Editing a minibinder against a Pseudomonas aeruginosa Hpt domain

The target is an Hpt domain-containing protein from Pseudomonas aeruginosa.

Target sequence: MEAITGGEPAALQRLLETLLASSRDDRTRLAELLELADLQGVAELAHRIKGAARVVGSSLLVESCSCLEKACQNPSESSERIANLASSLEGRLSAFEISISTELAKL

Starting binder: SEAPPRAMERAADEAFREADDPDVENLEELRDAALRRLLRQLRPVSEAHPGARETGEILGRLAVRMVRRSSPRMGLYAVAFFMRLFVHAARRQ

Folding the sequences together gives this model.
Amino acid sequence: MEAITGGEPAALQRLLETLLASSRDDRTRLAELLELADLQGVAELAHRIKGAARVVGSSLLVESCSCLEKACQNPSESSERIANLASSLEGRLSAFEISISTELAKL
Amino acid sequence: SEAPPRAMERAADEAFREADDPDVENLEELRDAALRRLLRQLRPVSEAHPGARETGEILGRLAVRMVRRSSPRMGLYAVAFFMRLFVHAARRQ
Repeated sequence: MEAITGGEPAALQRLLETLLASSRDDRTRLAELLELADLQGVAELAHRIKGAARVVGSSLLVESCSCLEKACQNPSESSERIANLASSLEGRLSAFEISISTELAKL
Repeated sequence: SEAPPRAMERAADEAFREADDPDVENLEELRDAALRRLLRQLRPVSEAHPGARETGEILGRLAVRMVRRSSPRMGLYAVAFFMRLFVHAARRQ
């Protein structure tokens, strides 16, 4: 994160605030798509989260997003497996948000 | 005509797919085109969503910086990432 901002405190704060809000919206949208059983929508959302995870350098988020995306695209995948993968991704997003909130509190 | 935040969202999704594709050979061109699109769209999105103007200016500067410091593939990911963040900031207004 600091490498991205080049050590500018105001830019880091704005990036973290925007990232935190974006992650919270992604968690809400994930729950909405699952409730609708919109697996194509879930796969698309997971793909977008994966792209962001690569930029911030979270291999755990990248892996979680990849697993969920692939499961949603596999016609043989059970709904129980997809729900478990989605719950895991939600948990990792929540942990990421706590981490961001902690960094914001230090500024 | 397509609203500016929706156009940027579509561009970001396209850039993520291009960056993720191991077979793409023109990543420098795609990265540069994506960056130009982000920077060109700052004003229209900010005019439609004035509360996001400062955020957009900061994200644009960060995008330029990260492109300069990154491989072409990581730079393209970064531009797409900043596009998505700006769209999100604009829609929250």

None of these binders has been made or tested, so all structures and binding effects are predictions.

Trial 1 puts leucine in place of the binder's Glu18 (helix 1), asparagine in place of Asp32 (helix 2) and proline in place of Ser71 (a loop). None of the old residues has a steady target contact. The variant ranks higher than the start and becomes the working design. The new residues also stay off the interface, though binder Arg65 shifts from target Thr5 to the Ile4 backbone, and binder Phe81 trades target Leu15 for Met1. These shifts don't clearly explain the gain.

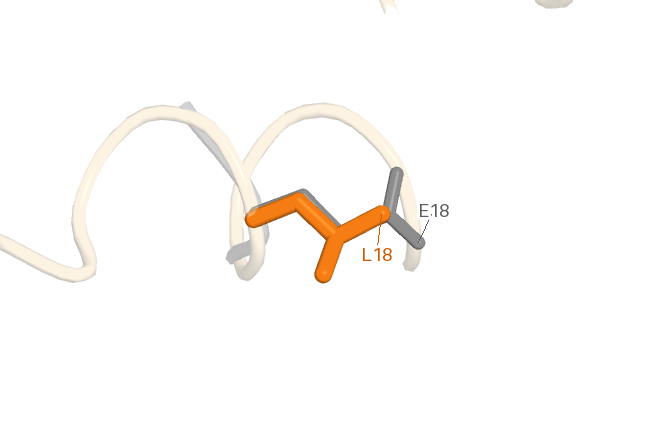
Leucine (orange) in place of Glu18 (gray), with no target residue (blue in other close-ups) near enough to draw. The close-ups each come from a single predicted structure, whose polar contacts are dashed; the description keeps to bonds found in a majority of the models.

Trial 2 uses lysine in place of Arg17 on helix 1, with valine in place of Leu62 and glutamate in place of Arg69 on helix 3. On the target, Arg17 grazes His47, Leu62 rests against Ile4, Thr5 and Leu15, and Arg69 meets Ile4. The result scores far below the working design, with no reliable binding pose. Valine may be too short for that largely hydrophobic patch, but the charge reversal could also matter.

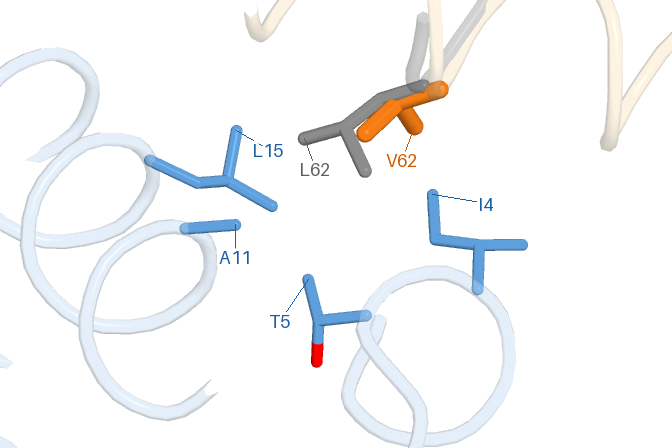
Valine in place of Leu62, overlaid on the earlier pose beside target Ile4, Thr5, Ala11 and Leu15.

Trial 3 has glutamine in place of Asp13, a helix 1 residue that only brushes target Arg48. It ranks far lower, and its placement on the target becomes uncertain. The negative charge may matter more than the light contact suggests: binder Arg84 also sits near target Arg48, and aspartate could ease their repulsion.

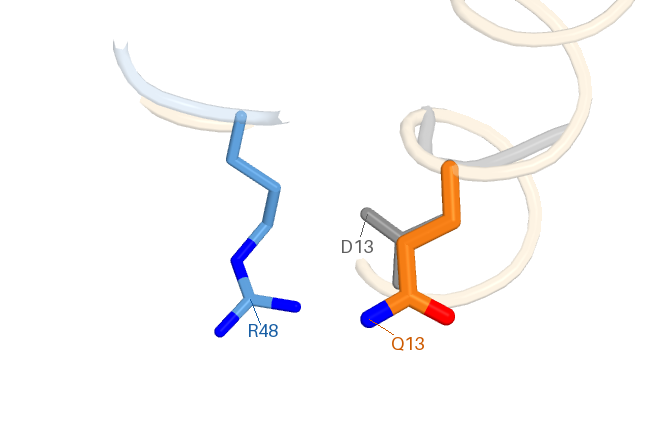
Glutamine in place of Asp13, overlaid on the earlier pose beside target Arg48.

Trial 4 pairs valine in place of Ile58 (helix 3) with asparagine in place of Leu85 (helix 4). Ile58 lies against target Ala11 and Arg14, and Leu85 against target Thr18 and Leu19. The pair scores far below the working design and yields no dependable complex. Both edits remove hydrophobic surface, so either could be responsible.

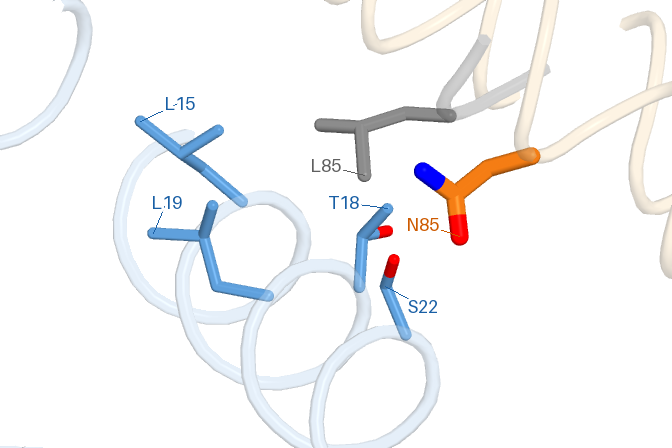
Asparagine in place of Leu85, with target Leu15, Thr18, Leu19 and Ser22.

Trial 5 brings asparagine in place of Arg65 on helix 3, plus tyrosine in place of Phe81 and methionine in place of Arg92 on helix 4. Arg65 hydrogen-bonds to the target's Ile4 backbone and forms a salt bridge with its Glu8. Phe81 nestles among target Met1, Leu19, Ala52, Val55 and Val56, while Arg92 touches target Ala21. This variant ranks far lower, with its pose unresolved. A hydroxyl in a nonpolar pocket and a lost salt bridge are both plausible costs.

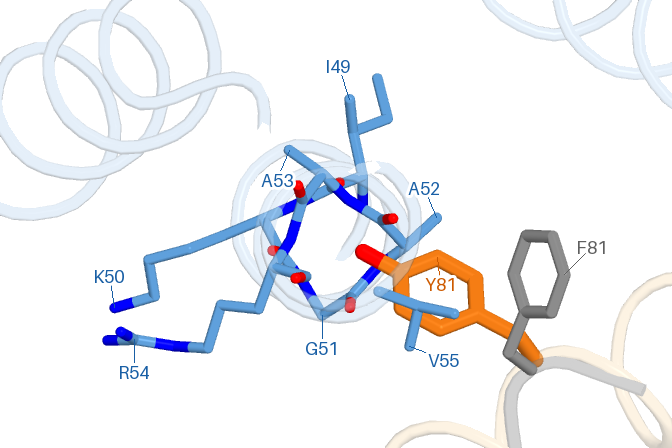
Tyrosine in place of Phe81, overlaid on the earlier pose near target Gly51, Ala52 and Val55.

Trial 6 combines glutamine in place of Asp13, near target Arg48, with glutamate in place of Tyr77. That helix 4 tyrosine covers target Gly51 and Arg54 and hydrogen-bonds to the latter. The combination scores far below the working design and cannot be placed reliably. The Asp13 edit does that alone, so little is learned about Tyr77.

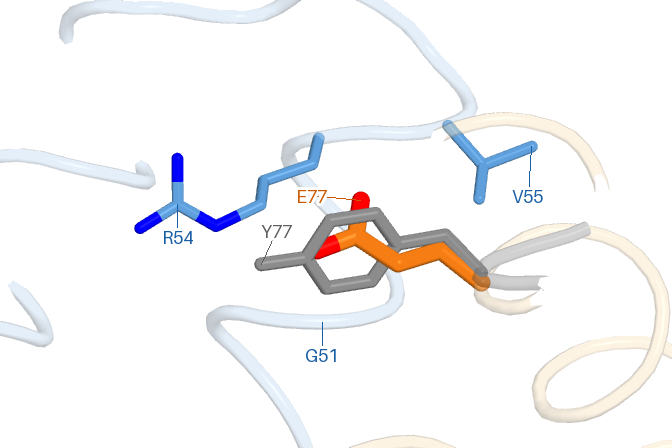
Glutamate in place of Tyr77, overlaid on the earlier pose beside target Gly51, Arg54 and Val55.

Trial 7 puts aspartate in place of Phe16, which reaches from helix 1 to target Gly51. It ranks higher and is carried forward. Asp16 just grazes target His47. Binder Asp20 now hydrogen-bonds to that histidine and gives up its salt bridge with target Lys50, while binder Tyr77 leaves target Gly51. A smaller, polar side chain may suit this basic stretch better than an aromatic ring does.

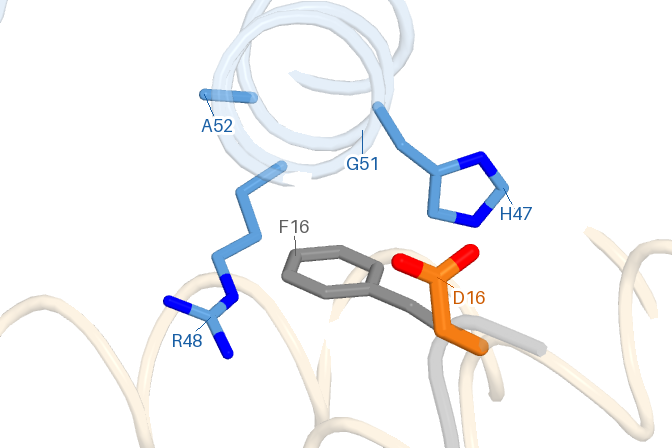
Aspartate in place of Phe16, with target His47, Arg48, Gly51 and Ala52.

Trial 8 has tryptophan in place of Leu62 and valine in place of His88. Leu62 contacts target Ile4, Thr5 and Leu15; His88, on helix 4, lies against target Ala21 and Ser22 and hydrogen-bonds to Asp25. The variant scores far below the working design. Trp62 keeps only target Leu15, and Val88 gains target Thr18 but loses Asp25. Binder Arg61 and Arg65 also let go of target Glu8 and Ile4, respectively. The bulky ring may displace those neighbors, though the missing Asp25 bond could contribute too.

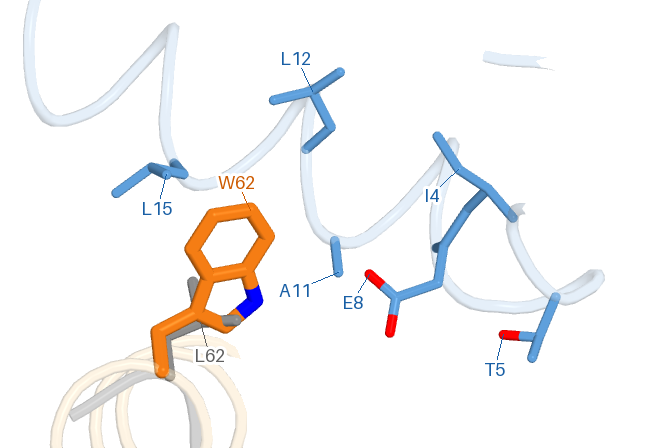
Tryptophan in place of Leu62, with target Ile4, Thr5, Glu8 and Leu15.

Trial 9 uses glutamine in place of Asp16 and glutamate in place of Asp20 on helix 1. Asp16 skims target His47, and Asp20 hydrogen-bonds to it. This pair ranks higher, and both edits join the working design. Gln16 hydrogen-bonds to the histidine's backbone, Glu20 keeps a hydrogen bond, and both now press against it. Binder Tyr77 also regains target Gly51. Longer polar side chains probably reach this spot more comfortably, although neither edit is tested alone.

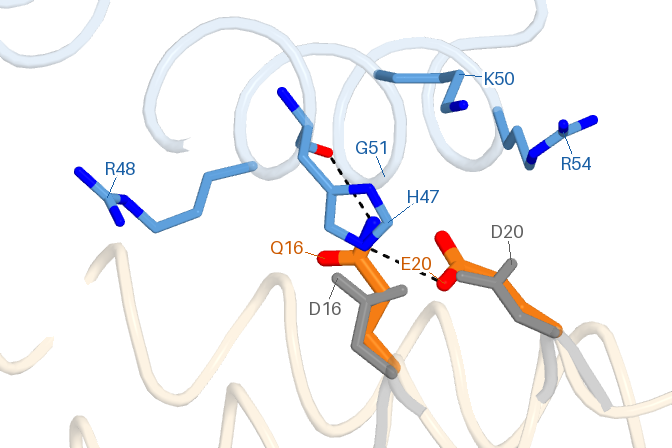
Glutamine in place of Asp16 and glutamate in place of Asp20, with target His47, Lys50, Gly51 and Arg54.

Trial 10 introduces arginine in place of Ile58, tryptophan in place of Arg84 (helix 4) and threonine in place of His88. Ile58 meets target Ala11 and Arg14, Arg84 lies against target Arg48, and His88 bonds to target Asp25. Together they rank far lower. Arg58 touches target Ala10 and Ala11 but brings positive charge beside Arg14. Trp84 stays on target Arg48, Thr88 misses Asp25, and binder Leu62 and Arg65 lose contacts around target Ile4. Repulsion and lost hydrogen bonds may outweigh the packing gained elsewhere.

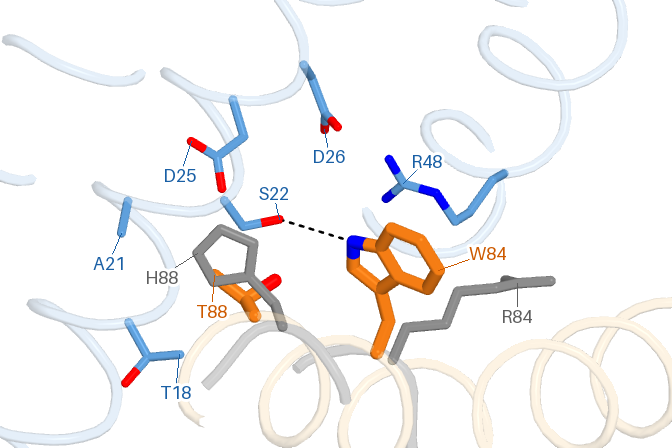
Threonine in place of His88 and tryptophan in place of Arg84, with target Thr18, Ser22, Asp25 and Arg48.

Trial 11 puts glutamate in place of Gln16, arginine in place of Thr55 (helix 3) and isoleucine in place of Arg65. The old residues hydrogen-bond to target His47, Arg14 and Ile4, respectively, and Arg65 also pairs with target Glu8. The result scores far below the working design, without a trustworthy pose. Arg55 could repel target Arg14, and isoleucine cannot make Arg65's polar contacts, but no cause is isolated.

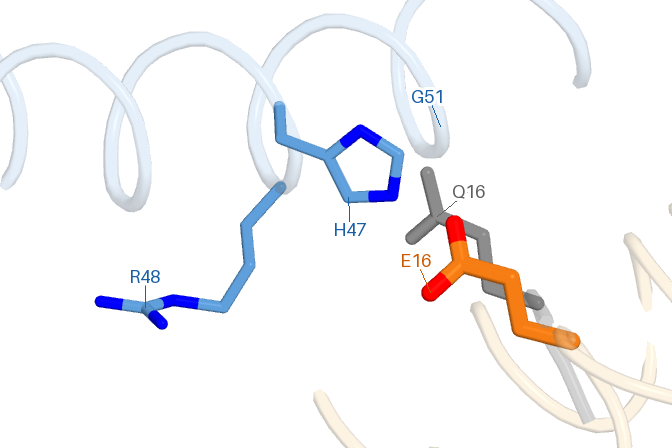
Glutamate in place of Gln16, with target His47, Arg48 and Gly51.

Trial 12 edits helix 4, with tyrosine in place of Ala78 and lysine in place of Phe81. Ala78 lightly touches target Val55, part of the pocket Phe81 fills. The variant ranks far lower, and no clear binding arrangement emerges. Burying a charge is probably costly, and the tyrosine may add crowding.

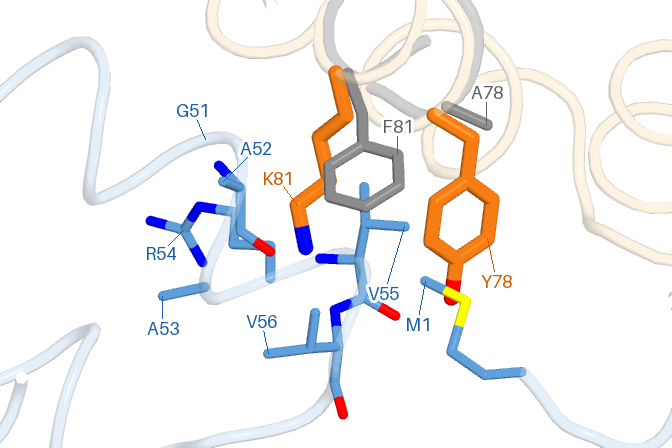
Lysine in place of Phe81 and tyrosine in place of Ala78, overlaid on the earlier pose near target Met1, Ala52, Val55 and Val56.

Trial 13 has valine in place of Arg69, which at this point hydrogen-bonds to the backbone of target Ala3. It ranks about level with the working design and is not kept. Val69 only brushes target Ile4, suggesting that the hydrogen bond is dispensable.

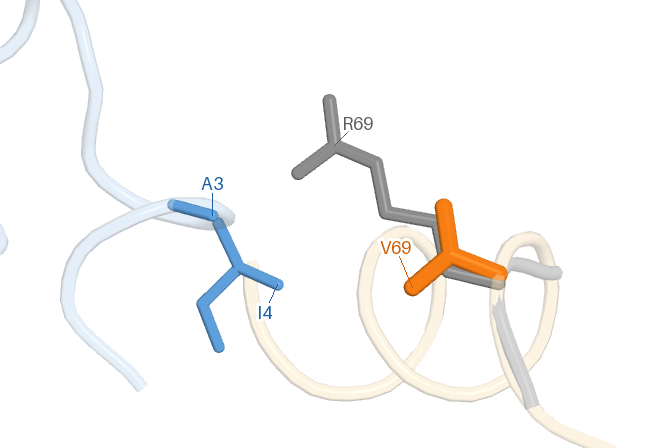
Valine in place of Arg69, with target Ala3 and Ile4.

Trial 14 tries leucine in place of the same Arg69, the partner of target Ala3. The ranking is essentially unchanged, and arginine stays. Leu69 makes glancing contact with target Ala3 and Ile4, so this position seems to contribute little with any of these side chains.

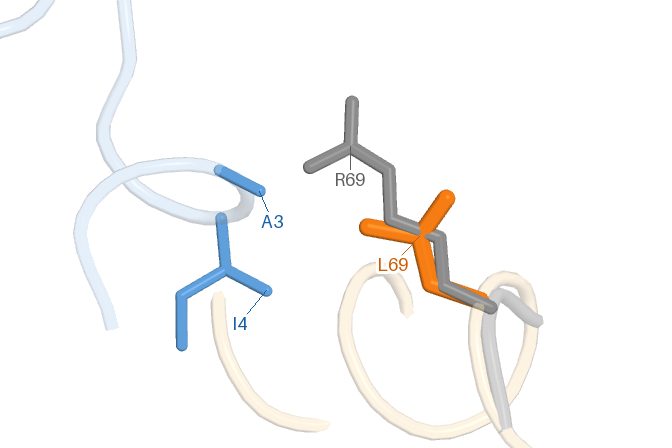
Leucine in place of Arg69, with target Ala3 and Ile4.

Trial 15 puts tyrosine in place of both Thr55 and Met74. Thr55 hydrogen-bonds to target Arg14, while Met74, on helix 4, rests against target Arg54 and Val55. This scores far below the working design. Tyr55 touches target Arg14 without the hydrogen bond, and Tyr74 leaves target Arg54 but bonds to the Val55 backbone. Binder Arg65 gains a bond to target Thr5, while binder Arg61 loses its salt bridge to target Glu8. The larger rings may shift how the helices sit.

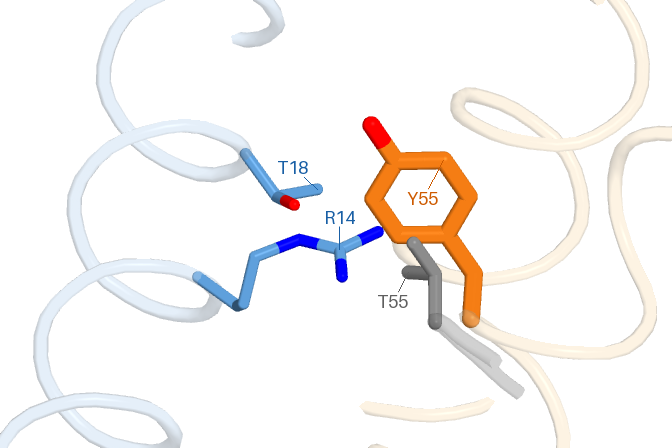
Tyrosine in place of Thr55, with target Arg14 and Thr18.

Trial 16 uses glutamine in place of Glu2 (a loop) and glutamate in place of Pro44 (helix 2), neither in steady contact with the target. It scores about even with the working design and is set aside. The new residues are also off the interface, which probably explains the indifference.

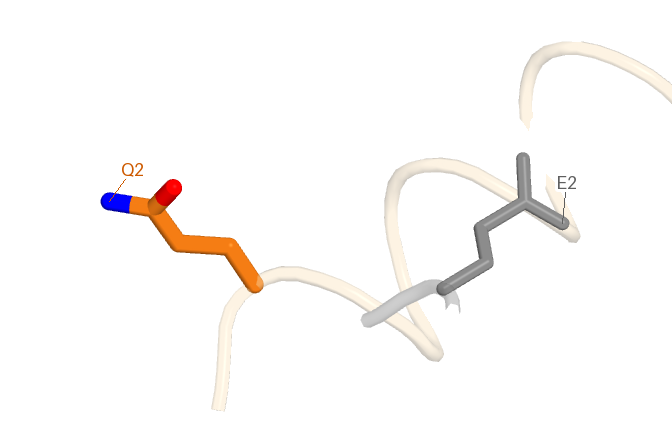
Glutamine in place of Glu2, with the old binder overlaid on the new pose and no target residue near enough to draw.

Trial 17 has alanine in place of Phe81 and methionine in place of Arg84. Phe81 occupies the target's hydrophobic pocket, and Arg84 neighbors target Arg48. The variant ranks far lower and has no convincing pose. Emptying the pocket likely costs more than any relief of repulsion returns, though the edits are not separated.

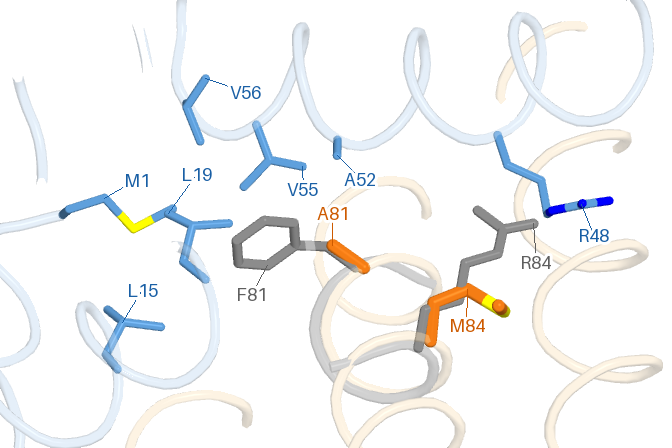
Alanine in place of Phe81 and methionine in place of Arg84, overlaid on the earlier pose near target Leu19, Arg48, Ala52 and Val55.

Trial 18 pairs aspartate in place of Thr55, which bonds to target Arg14, with glutamine in place of Ala89, a helix 4 residue skimming target Thr18. It ranks about the same, so neither edit is kept. Asp55 forms a salt bridge with target Arg14 and Gln89 settles against Thr18, while binder Arg92 loses target Ala21. The gains and losses may cancel.

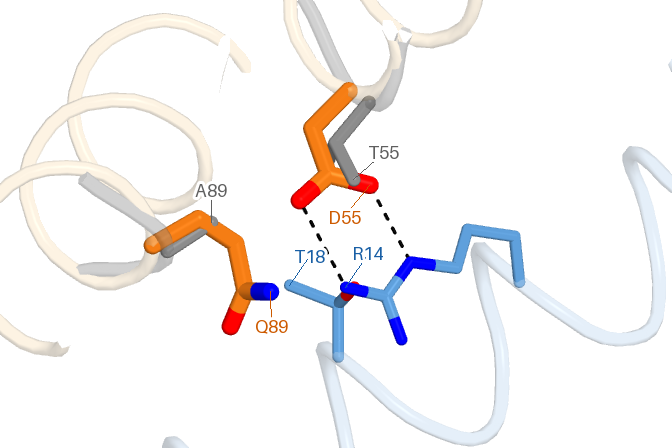
Aspartate in place of Thr55 and glutamine in place of Ala89, with target Arg14 and Thr18.

The best design overall comes from trial 9 and scores far above the start. It carries Gln16, Leu18, Glu20, Asn32 and Pro71.

Final binder: SEAPPRAMERAADEAQRLAEDPDVENLEELRNAALRRLLRQLRPVSEAHPGARETGEILGRLAVRMVRRSPPRMGLYAVAFFMRLFVHAARRQ

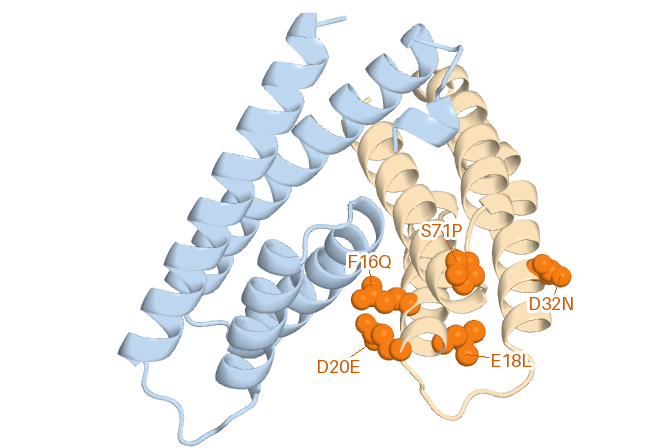
The final complex, with the target pale blue, the binder pale orange and side chains that differ from the start as orange spheres.

The predictions favor a hydrophobic center on binder helices 3 and 4: Phe81 in the pocket around target Leu19, Ala52 and Val55, supported by Ile58, Leu62, Met66, Met74 and Leu85. Variants that shrink, enlarge or add polarity to this group rank far lower, although all carry several edits and Met66 is never changed.

Around that center, they favor polar side chains matched to the target. Binder Gln16 and Glu20 reach target His47, Tyr77 bonds to target Arg54, Arg61 and Arg65 pair with target Glu8, and His88 bonds to target Asp25. Target Arg14 is met by binder Glu54 and a small polar or acidic residue at position 55. Binder position 69 accepts arginine, valine or leucine.

The clearest single edit to avoid is glutamine in place of binder Asp13, which removes a negative charge near target Arg48. With less certainty, the predictions also disfavor positive charge beside target Arg14 and bulky replacements at binder positions 55, 62 and 74.